# An antibody Fv against the ribonuclease P protein component

The surface this antibody covered on the ribonuclease P protein component from Pseudomonadota was mostly helical, with hydrophobic side chains lying among charged and polar ones. All structures and binding effects here were computed, not measured.

Target: MKMNSPGDFTRVFRQGKRTGGGGLTILSVENSVGHPRLGLAIAKKHLKLASQRNRVKRIIRESFRQHQSALSNIDIVVLSRPDISQRDSSQLWAALERHWLTVVAQWQTS

Starting Fv: VH: EVKLQQSGAELVKPGASVKLSCTASGFSISEFIMHWVKQRPGQGLEWIGRIFPDDLETKYDPKFQGKATITVDMYSNIAYLRLTSLTSEDTAVYYCGRFRLSGSGTLWGAGTTVTVSS VL: DIELTQSPSSVPVTLGESVSISCRSSTSLSLSNGSSLLYWFLQRPGQSPQLLIYYASKLASGVSDRFSGSGSGTDFTLRISRVEAGDFGVYYCLQYGPNSTTFGSGTKLEIK

This is the structural model for those sequences.
Amino acid sequence: MKMNSPGDFTRVFRQGKRTGGGGLTILSVENSVGHPRLGLAIAKKHLKLASQRNRVKRIIRESFRQHQSALSNIDIVVLSRPDISQRDSSQLWAALERHWLTVVAQWQTS
Amino acid sequence: EVKLQQSGAELVKPGASVKLSCTASGFSISEFIMHWVKQRPGQGLEWIGRIFPDDLETKYDPKFQGKATITVDMYSNIAYLRLTSLTSEDTAVYYCGRFRLSGSGTLWGAGTTVTVSS
Amino acid sequence: DIELTQSPSSVPVTLGESVSISCRSSTSLSLSNGSSLLYWFLQRPGQSPQLLIYYASKLASGVSDRFSGSGSGTDFTLRISRVEAGDFGVYYCLQYGPNSTTFGSGTKLEIK
Repeated sequence: MKMNSPGDFTRVFRQGKRTGGGGLTILSVENSVGHPRLGLAIAKKHLKLASQRNRVKRIIRESFRQHQSALSNIDIVVLSRPDISQRDSSQLWAALERHWLTVVAQWQTS
Repeated sequence: EVKLQQSGAELVKPGASVKLSCTASGFSISEFIMHWVKQRPGQGLEWIGRIFPDDLETKYDPKFQGKATITVDMYSNIAYLRLTSLTSEDTAVYYCGRFRLSGSGTLWGAGTTVTVSS
Repeated sequence: DIELTQSPSSVPVTLGESVSISCRSSTSLSLSNGSSLLYWFLQRPGQSPQLLIYYASKLASGVSDRFSGSGSGTDFTLRISRVEAGDFGVYYCLQYGPNSTTFGSGTKLEIK
């Protein structure tokens, strides 16, 4: 599921919990829609070629798809960091796995 | 072919150290959080710790703090477990593994037997 | 910190019967959506463990639907229908979290 409205992005940016590293920043906030939603902000200033940005977006979307059951009721925005150009696909997969563990812990009930 | 190949059996004396290896084939260890697990003869599985390949940070079960050190060589595609100050309690099979939160791509090595005897 | 206690520690079973195995956590494993980071593995004699169930109830790829998982919070169950010869071994539950991973005490499934 993807986020489609500017208001949804604004809410995540204003209220979201943050985890950063591995070329990515992830913001997350609880939602009321009953399923996880994903927004992407992969900046041209960090990755000049559209093919580079599309590769990164595909990796993020597939990782999100694999983890949706653990990310329920959470809106997520994934942003590129300046050092993303130095990361290959394997490194991005590992960074995403670490970030999902952090996001889950940030929203885990006890 | 995706596999984790673990180093051969070790017979060591009390007080010594040992370094076990776990070589990945068919994937890059930089894609996964790598884990180590201990199983003493006739006993259950004990989680030792894991290493995060994106920043090489490790986390250990408190029982293994100071006993175990996990490292990786990204170039050679090998994860390592170093055990120090060995005692008879360290006699066990040691497994390496990769996991994801989603369960996807879970894979274990066949284990390395370490025997500590005087 | 998190302890997983399995019961029974051993259970003799006749081929073709069904059996249930329990795992109790000292702390709730629930996520905000009710899902739980609880996994089930089978270790056959002389082998490394095999993943059966993830997220408490989801069947791993290639695993027979004779296996099913249920439960939430602190109490979890693995059910095995129509036990086959390949099902004998030791079953472990596991919690997988950002700060730690913990195995349960184990349940041995034996031929009666």

H: and L: mark the binder's heavy and light chains, each numbered sequentially; target residues have no prefix. Each design came from the best so far, the parent, which changed only where noted.

## H:Phe99→Asp and L:Tyr55→Asn

With these swaps, the binder's predicted hold loosened sharply. L:Tyr55 in CDR-L2 had rested against Ser69 and Ala70, while H:Phe99 in CDR-H3 had no lasting target contact. The variant could not be placed reliably, leaving the cause open.

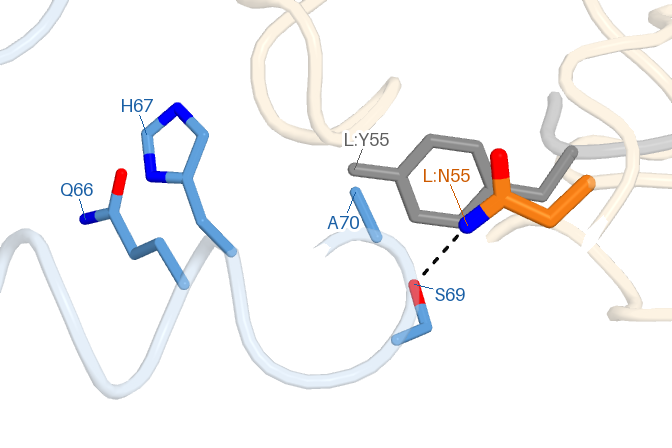
L:Tyr55→Asn near Ser69 and Ala70, with the old side chain gray, the new one orange and target residues blue. Throughout, dashed lines are the polar contacts of just the one model drawn; a bond that most other predictions lack is treated as absent in the text.

## H:Ser104→Ile

Consider H:Ser104→Ile: predicted affinity rose, and this became the parent. The CDR-H3 serine had only grazed Gln66, whereas isoleucine packed against it, probably because a larger nonpolar side chain covers more of the glutamine.

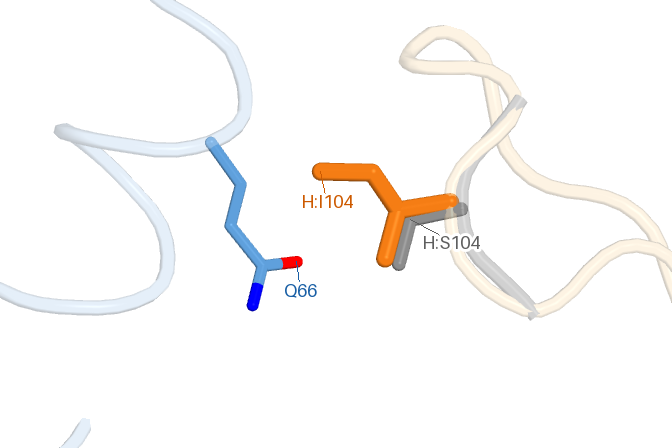
H:Ser104→Ile beside Gln66.

## H:Leu101→Ile, H:Ile104→Pro and L:Pro98→Tyr

This variant was built from the parent and modelled as the weaker binder. H:Pro104 gave up Gln66, H:Ile101 traded packing on Val104 for Glu97, and L:Tyr98 traded Ala105 for Thr102. H:Arg100 also left Trp93 and Glu97. No single swap could be blamed.

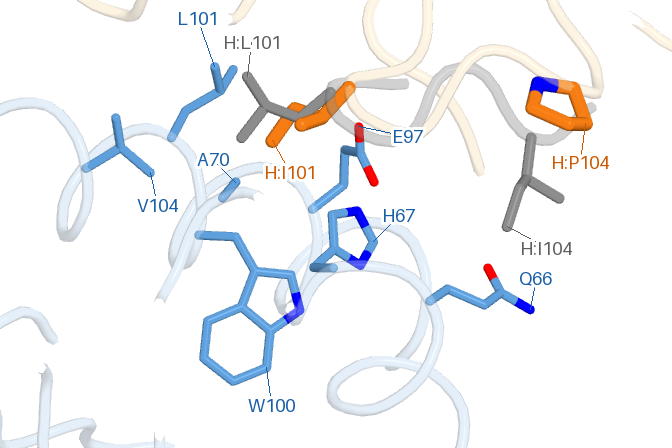
H:Leu101→Ile and H:Ile104→Pro with Gln66, Glu97 and Val104.

## H:Phe52→Leu

With H:Phe52→Leu, the predicted hold loosened. The CDR-H2 ring had spanned Arg98 and Leu101; leucine reached only Arg98. A broad aromatic face seemed better suited to bridging them.

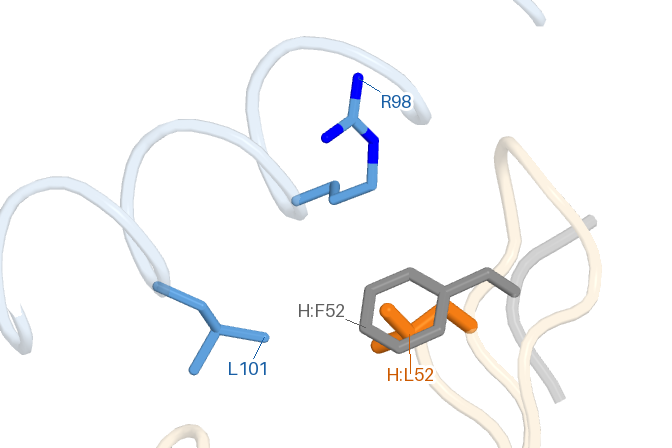
H:Phe52→Leu beside Arg98 and Leu101.

## H:Ser30→Ala and L:Pro98→Leu

Consider this pair: computed affinity rose, and both swaps were carried forward. In CDR-H1, H:Ala30 skimmed Ser90, Gln91 and Ala94 just as serine had. In CDR-L3, L:Leu98 met Gln108, where proline had touched Leu101 and Ala105. The light-chain change was more visible, but either could have helped.

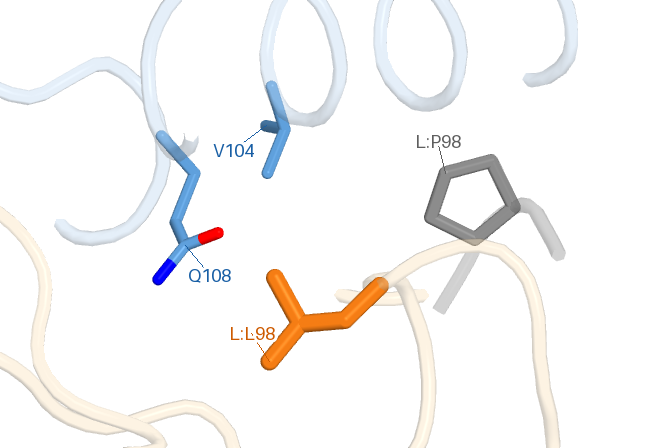
L:Pro98→Leu near Val104 and Gln108, with the old binder laid onto the new pose.

## H:Ile104→Met

The H:Ile104→Met variant was predicted to bind about as well as the parent. Both side chains lay against Gln66, suggesting that nonpolar bulk mattered more than exact shape. Isoleucine stayed.

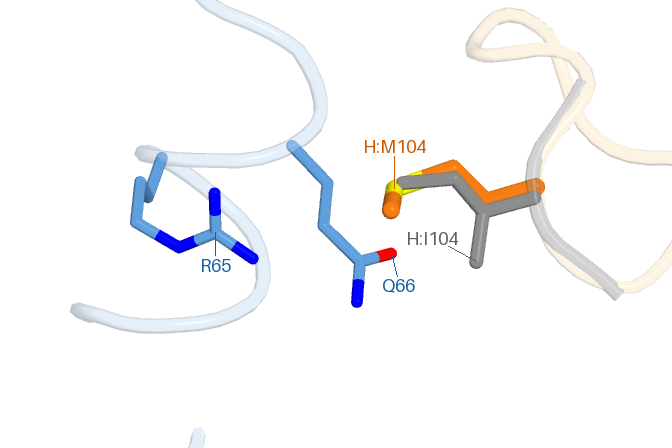
H:Ile104→Met beside Arg65 and Gln66.

## H:Ser28→Ile

With H:Ser28→Ile, the modelled hold loosened greatly. Either residue merely brushed Ser90 from CDR-H1, and H:Glu31 even gained a hydrogen bond there. The contacts did not explain the loss.

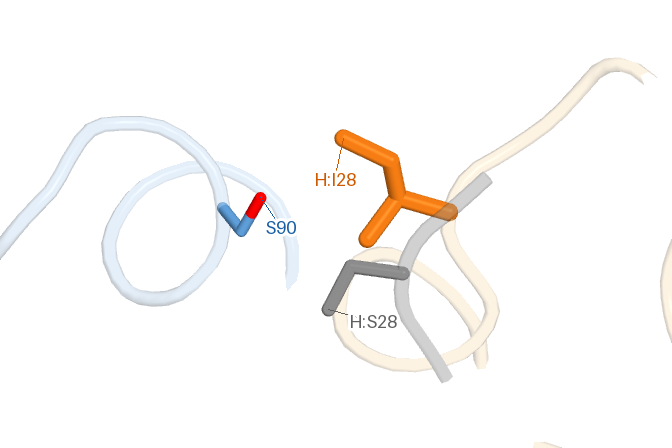
H:Ser28→Ile near Ser90.

## H:Leu101→Asp

Consider H:Leu101→Asp: predicted affinity fell steeply. The CDR-H3 leucine had nestled among His67, Trp100 and Leu101, its backbone hydrogen-bonded to Glu97. Aspartate replaced all this with a hydrogen bond to His67, probably poor compensation for putting a charge in a largely nonpolar pocket.

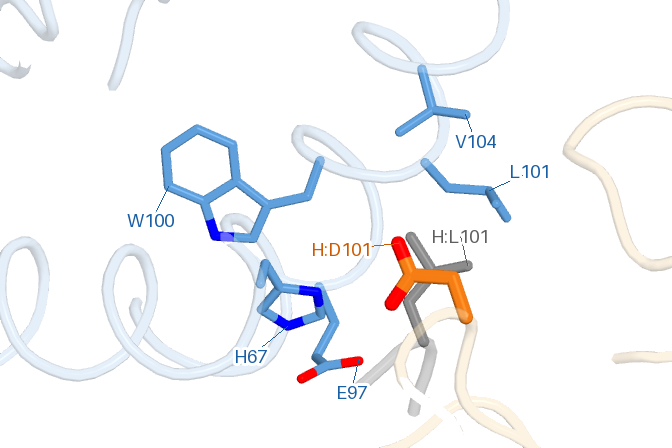
H:Leu101→Asp among His67, Glu97, Trp100 and Leu101.

## H:Leu101→Val

The H:Leu101→Val variant was computed to be by far the weaker binder. Valine kept His67, Leu101 and the backbone bond to Glu97 but lost Trp100, and new CDR-L1 contacts did not make up the difference. The pocket apparently needed reach as well as hydrophobicity.

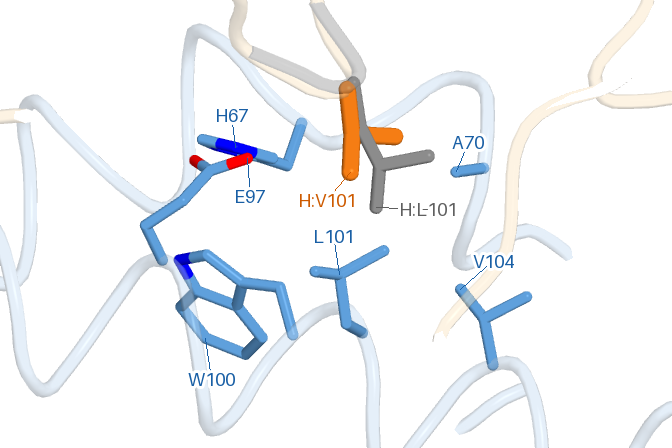
H:Leu101→Val among His67, Trp100 and Leu101.

## H:Glu31→Asp

With H:Glu31→Asp, the predicted grip slackened drastically. The CDR-H1 glutamate had lain against Ser90 and Trp93; aspartate only hydrogen-bonded to Ser90. Since the charge was unchanged, the missing methylene and lost tryptophan contact were the likely cause.

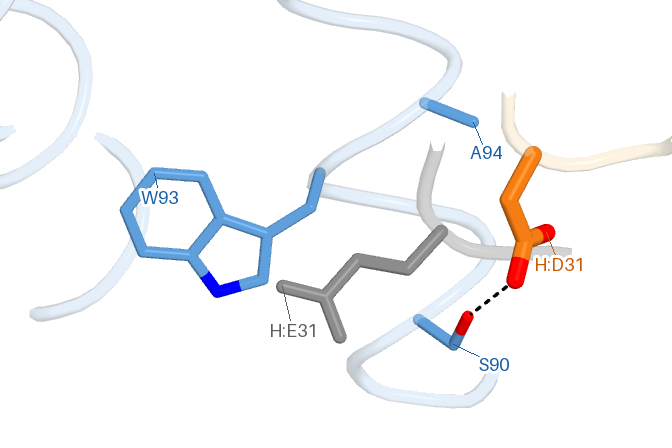
H:Glu31→Asp beside Ser90 and Trp93.

## L:Leu31→Arg and L:Leu98→Glu

Consider these swaps: expected affinity was about level, and neither was kept. L:Leu31 in CDR-L1 had touched Ala70 and Gln108; arginine hydrogen-bonded to the Ala70 backbone and leaned on Val104. L:Glu98 met Ala105 instead of Gln108. This region seemed able to accommodate charges, at least as a pair.

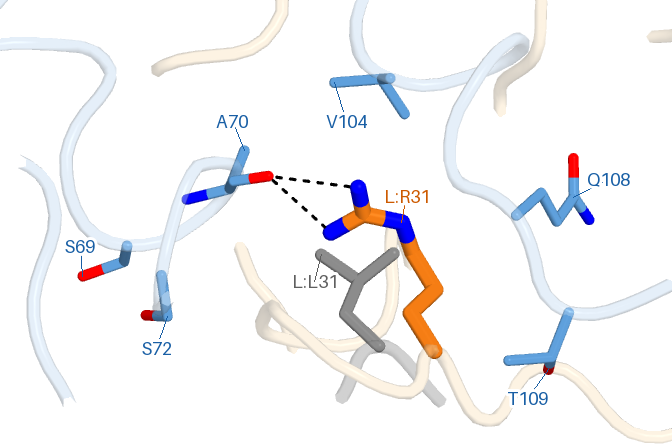
L:Leu31→Arg with Ala70, Val104 and Gln108.

## H:Ser102→Phe and L:Asn33→Gly

Built from the parent, this variant was predicted to bind much more weakly. L:Gly33 lost asparagine's hydrogen bond to the Ser69 backbone and its packing against Ser72. H:Phe102 touched Gln66 and His67 as serine had, but H:Ile104 came off Gln66. Lost anchoring, crowding or both could have been responsible.

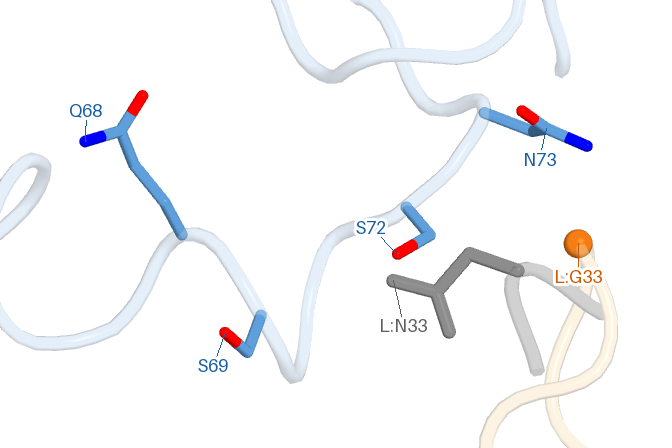
L:Asn33→Gly near Ser69, Ser72 and Asn73.

## H:Ala30→Ser, H:Phe32→Ser and H:Ile104→Arg

With these swaps, the computed hold loosened severely. H:Ser30 kept the same glancing contacts, H:Arg104 still met Gln66, and H:Ser32 grazed Ala94 where phenylalanine had no stable partner. H:Glu31 lost Trp93, so perhaps the ring had supported CDR-H1, though no swap was isolated.

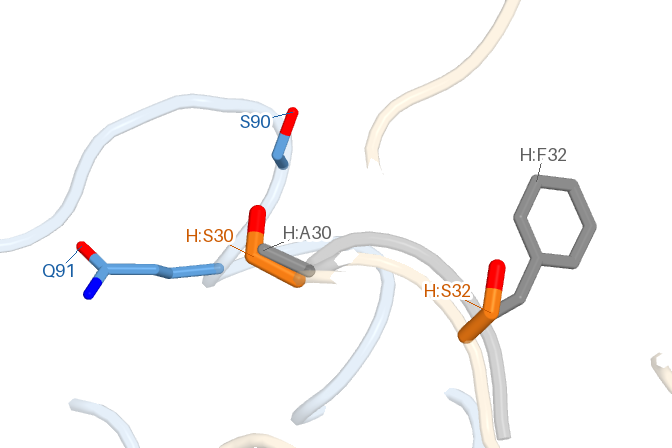
H:Ala30→Ser and H:Phe32→Ser near Ser90 and Gln91.

## H:Ser102→Tyr

Consider H:Ser102→Tyr: modelled affinity dropped far below the parent's. Tyrosine kept serine's contacts with Gln66 and His67 and added a hydrogen bond to Gln66. However, H:Ile104 lost Gln66, H:Glu31 lost Trp93 and H:Pro53 lost Ala94. As in the phenylalanine design, a bulky ring here may have displaced other contacts.

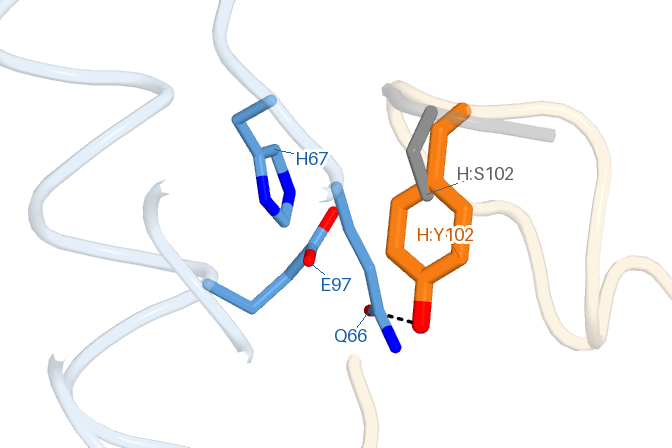
H:Ser102→Tyr with Gln66, His67 and Glu97.

## H:Leu101→Ser and L:Tyr96→Lys

This variant was predicted to be much the weaker binder. H:Ser101 offered hydrogen bonds to His67 and Glu97 in place of leucine's packing, and L:Lys96 in CDR-L3 lost tyrosine's contact with Leu101. Both swaps withdrew nonpolar cover from the target's Leu101, a plausible shared cost.

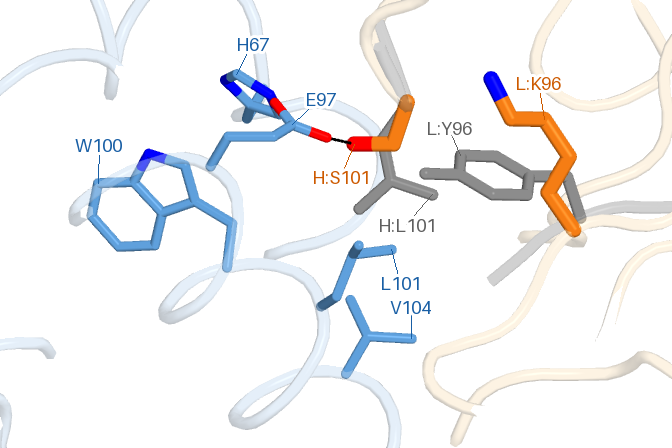
H:Leu101→Ser and L:Tyr96→Lys with His67, Glu97 and Leu101.

## H:Leu101→His and L:Ser35→Gly

With this pair, the expected hold weakened greatly. H:His101 kept leucine's partners and added a hydrogen bond to Glu97, while L:Gly35 lost serine's bond to the Ser69 backbone. Burying a polar ring or making CDR-L1 more flexible may have hurt; the contacts did not settle it.

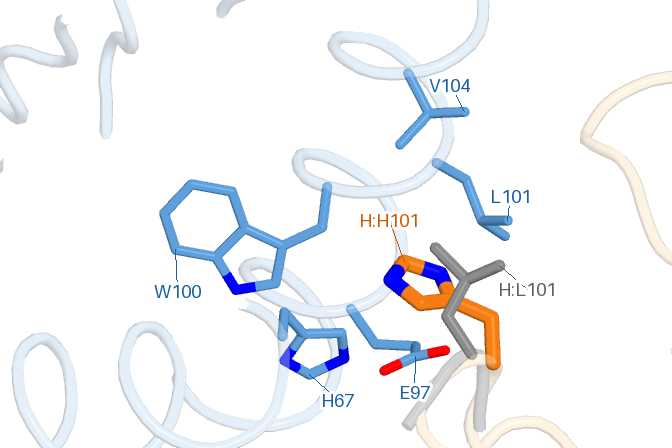
H:Leu101→His among His67, Glu97 and Trp100.

## H:Leu101→Met, L:Ser35→Lys and L:Ser36→Ala

Consider these swaps: predicted affinity rose, and all were carried forward. H:Met101 retained His67, Trp100 and the backbone bond to Glu97, exchanging Leu101 for Ala70 and Val104. L:Lys35 gave up the bond to Ser69, and L:Ala36, like serine, stayed off the target. H:Asp54 gained packing on Ala94, Ala95 and Arg98, while H:Glu57 lost its salt bridge to Arg98. Flexible methionine may have filled the pocket better, but the credit belonged to the set.

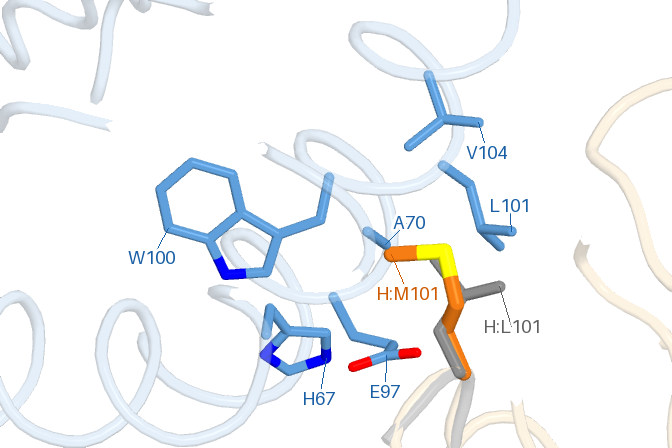
H:Leu101→Met among His67, Ala70, Trp100 and Val104.

## H:Arg100→Leu, L:Ser30→Lys and L:Asn33→Thr

Built from the new parent, this variant was modelled as the weaker binder. H:Leu100 kept Glu97 but lost Trp93, and L:Lys30 lost a faint touch on Gln108. L:Thr33 exchanged the Ser69 bond for backbone bonds with Ala70, Ser72 and Asn73, and packed against Ile74 and Trp107. H:Asp54 also lost its packing, so heavy-chain losses may have outweighed the new contacts.

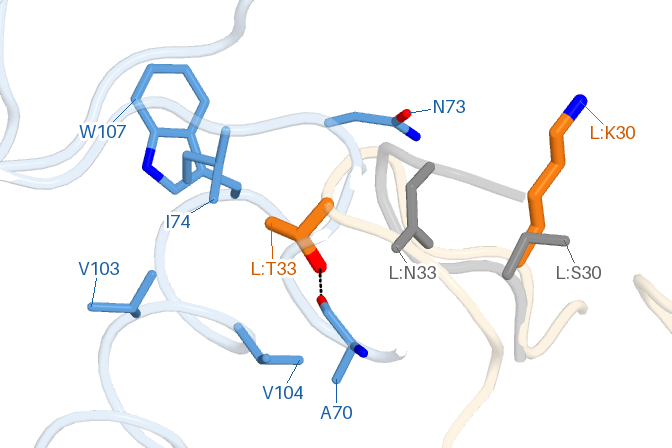
L:Asn33→Thr and L:Ser30→Lys near Ala70, Ile74 and Trp107, with the old binder laid onto the new pose.

## What the predictions favored

The best design, predicted to bind far better than the start, carried H:Ser30→Ala, H:Leu101→Met, H:Ser104→Ile, L:Ser35→Lys, L:Ser36→Ala and L:Pro98→Leu.

Final Fv: VH: EVKLQQSGAELVKPGASVKLSCTASGFSIAEFIMHWVKQRPGQGLEWIGRIFPDDLETKYDPKFQGKATITVDMYSNIAYLRLTSLTSEDTAVYYCGRFRMSGIGTLWGAGTTVTVSS VL: DIELTQSPSSVPVTLGESVSISCRSSTSLSLSNGKALLYWFLQRPGQSPQLLIYYASKLASGVSDRFSGSGSGTDFTLRISRVEAGDFGVYYCLQYGLNSTTFGSGTKLEIK

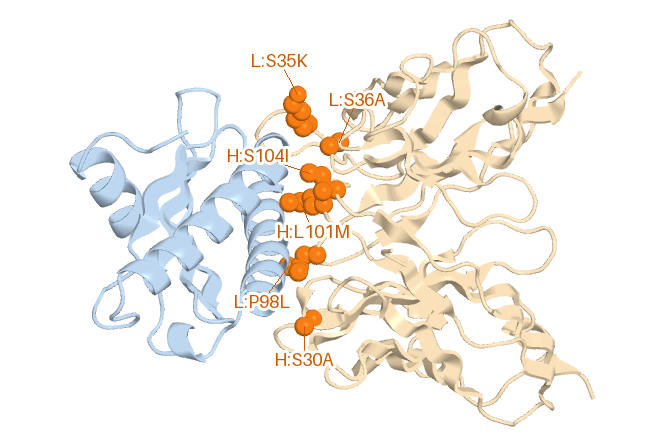
The final complex, with the target pale blue, the binder pale orange and side chains that differ from the start as orange spheres.

The predictions favored a long nonpolar side chain at H:101, leucine or methionine, reaching His67 and Trp100 while its backbone bonded to Glu97. Beside it they favored a small serine at H:102, and isoleucine or methionine at H:104 against Gln66. H:Glu31 appeared to need its length to reach Trp93, and H:Phe52 its ring to span Arg98 and Leu101. H:Asp54 and H:Asp55, never varied, formed salt bridges with Arg98.

H:Arg100, L:Asn33, L:Tyr55 and L:Tyr96 also looked worth keeping, though they were changed only in combinations. The predictions argued against short or polar residues at H:101, aromatic bulk at H:102 and isoleucine at H:28, and repeatedly against giving up close packing in the heavy chain for a new hydrogen bond.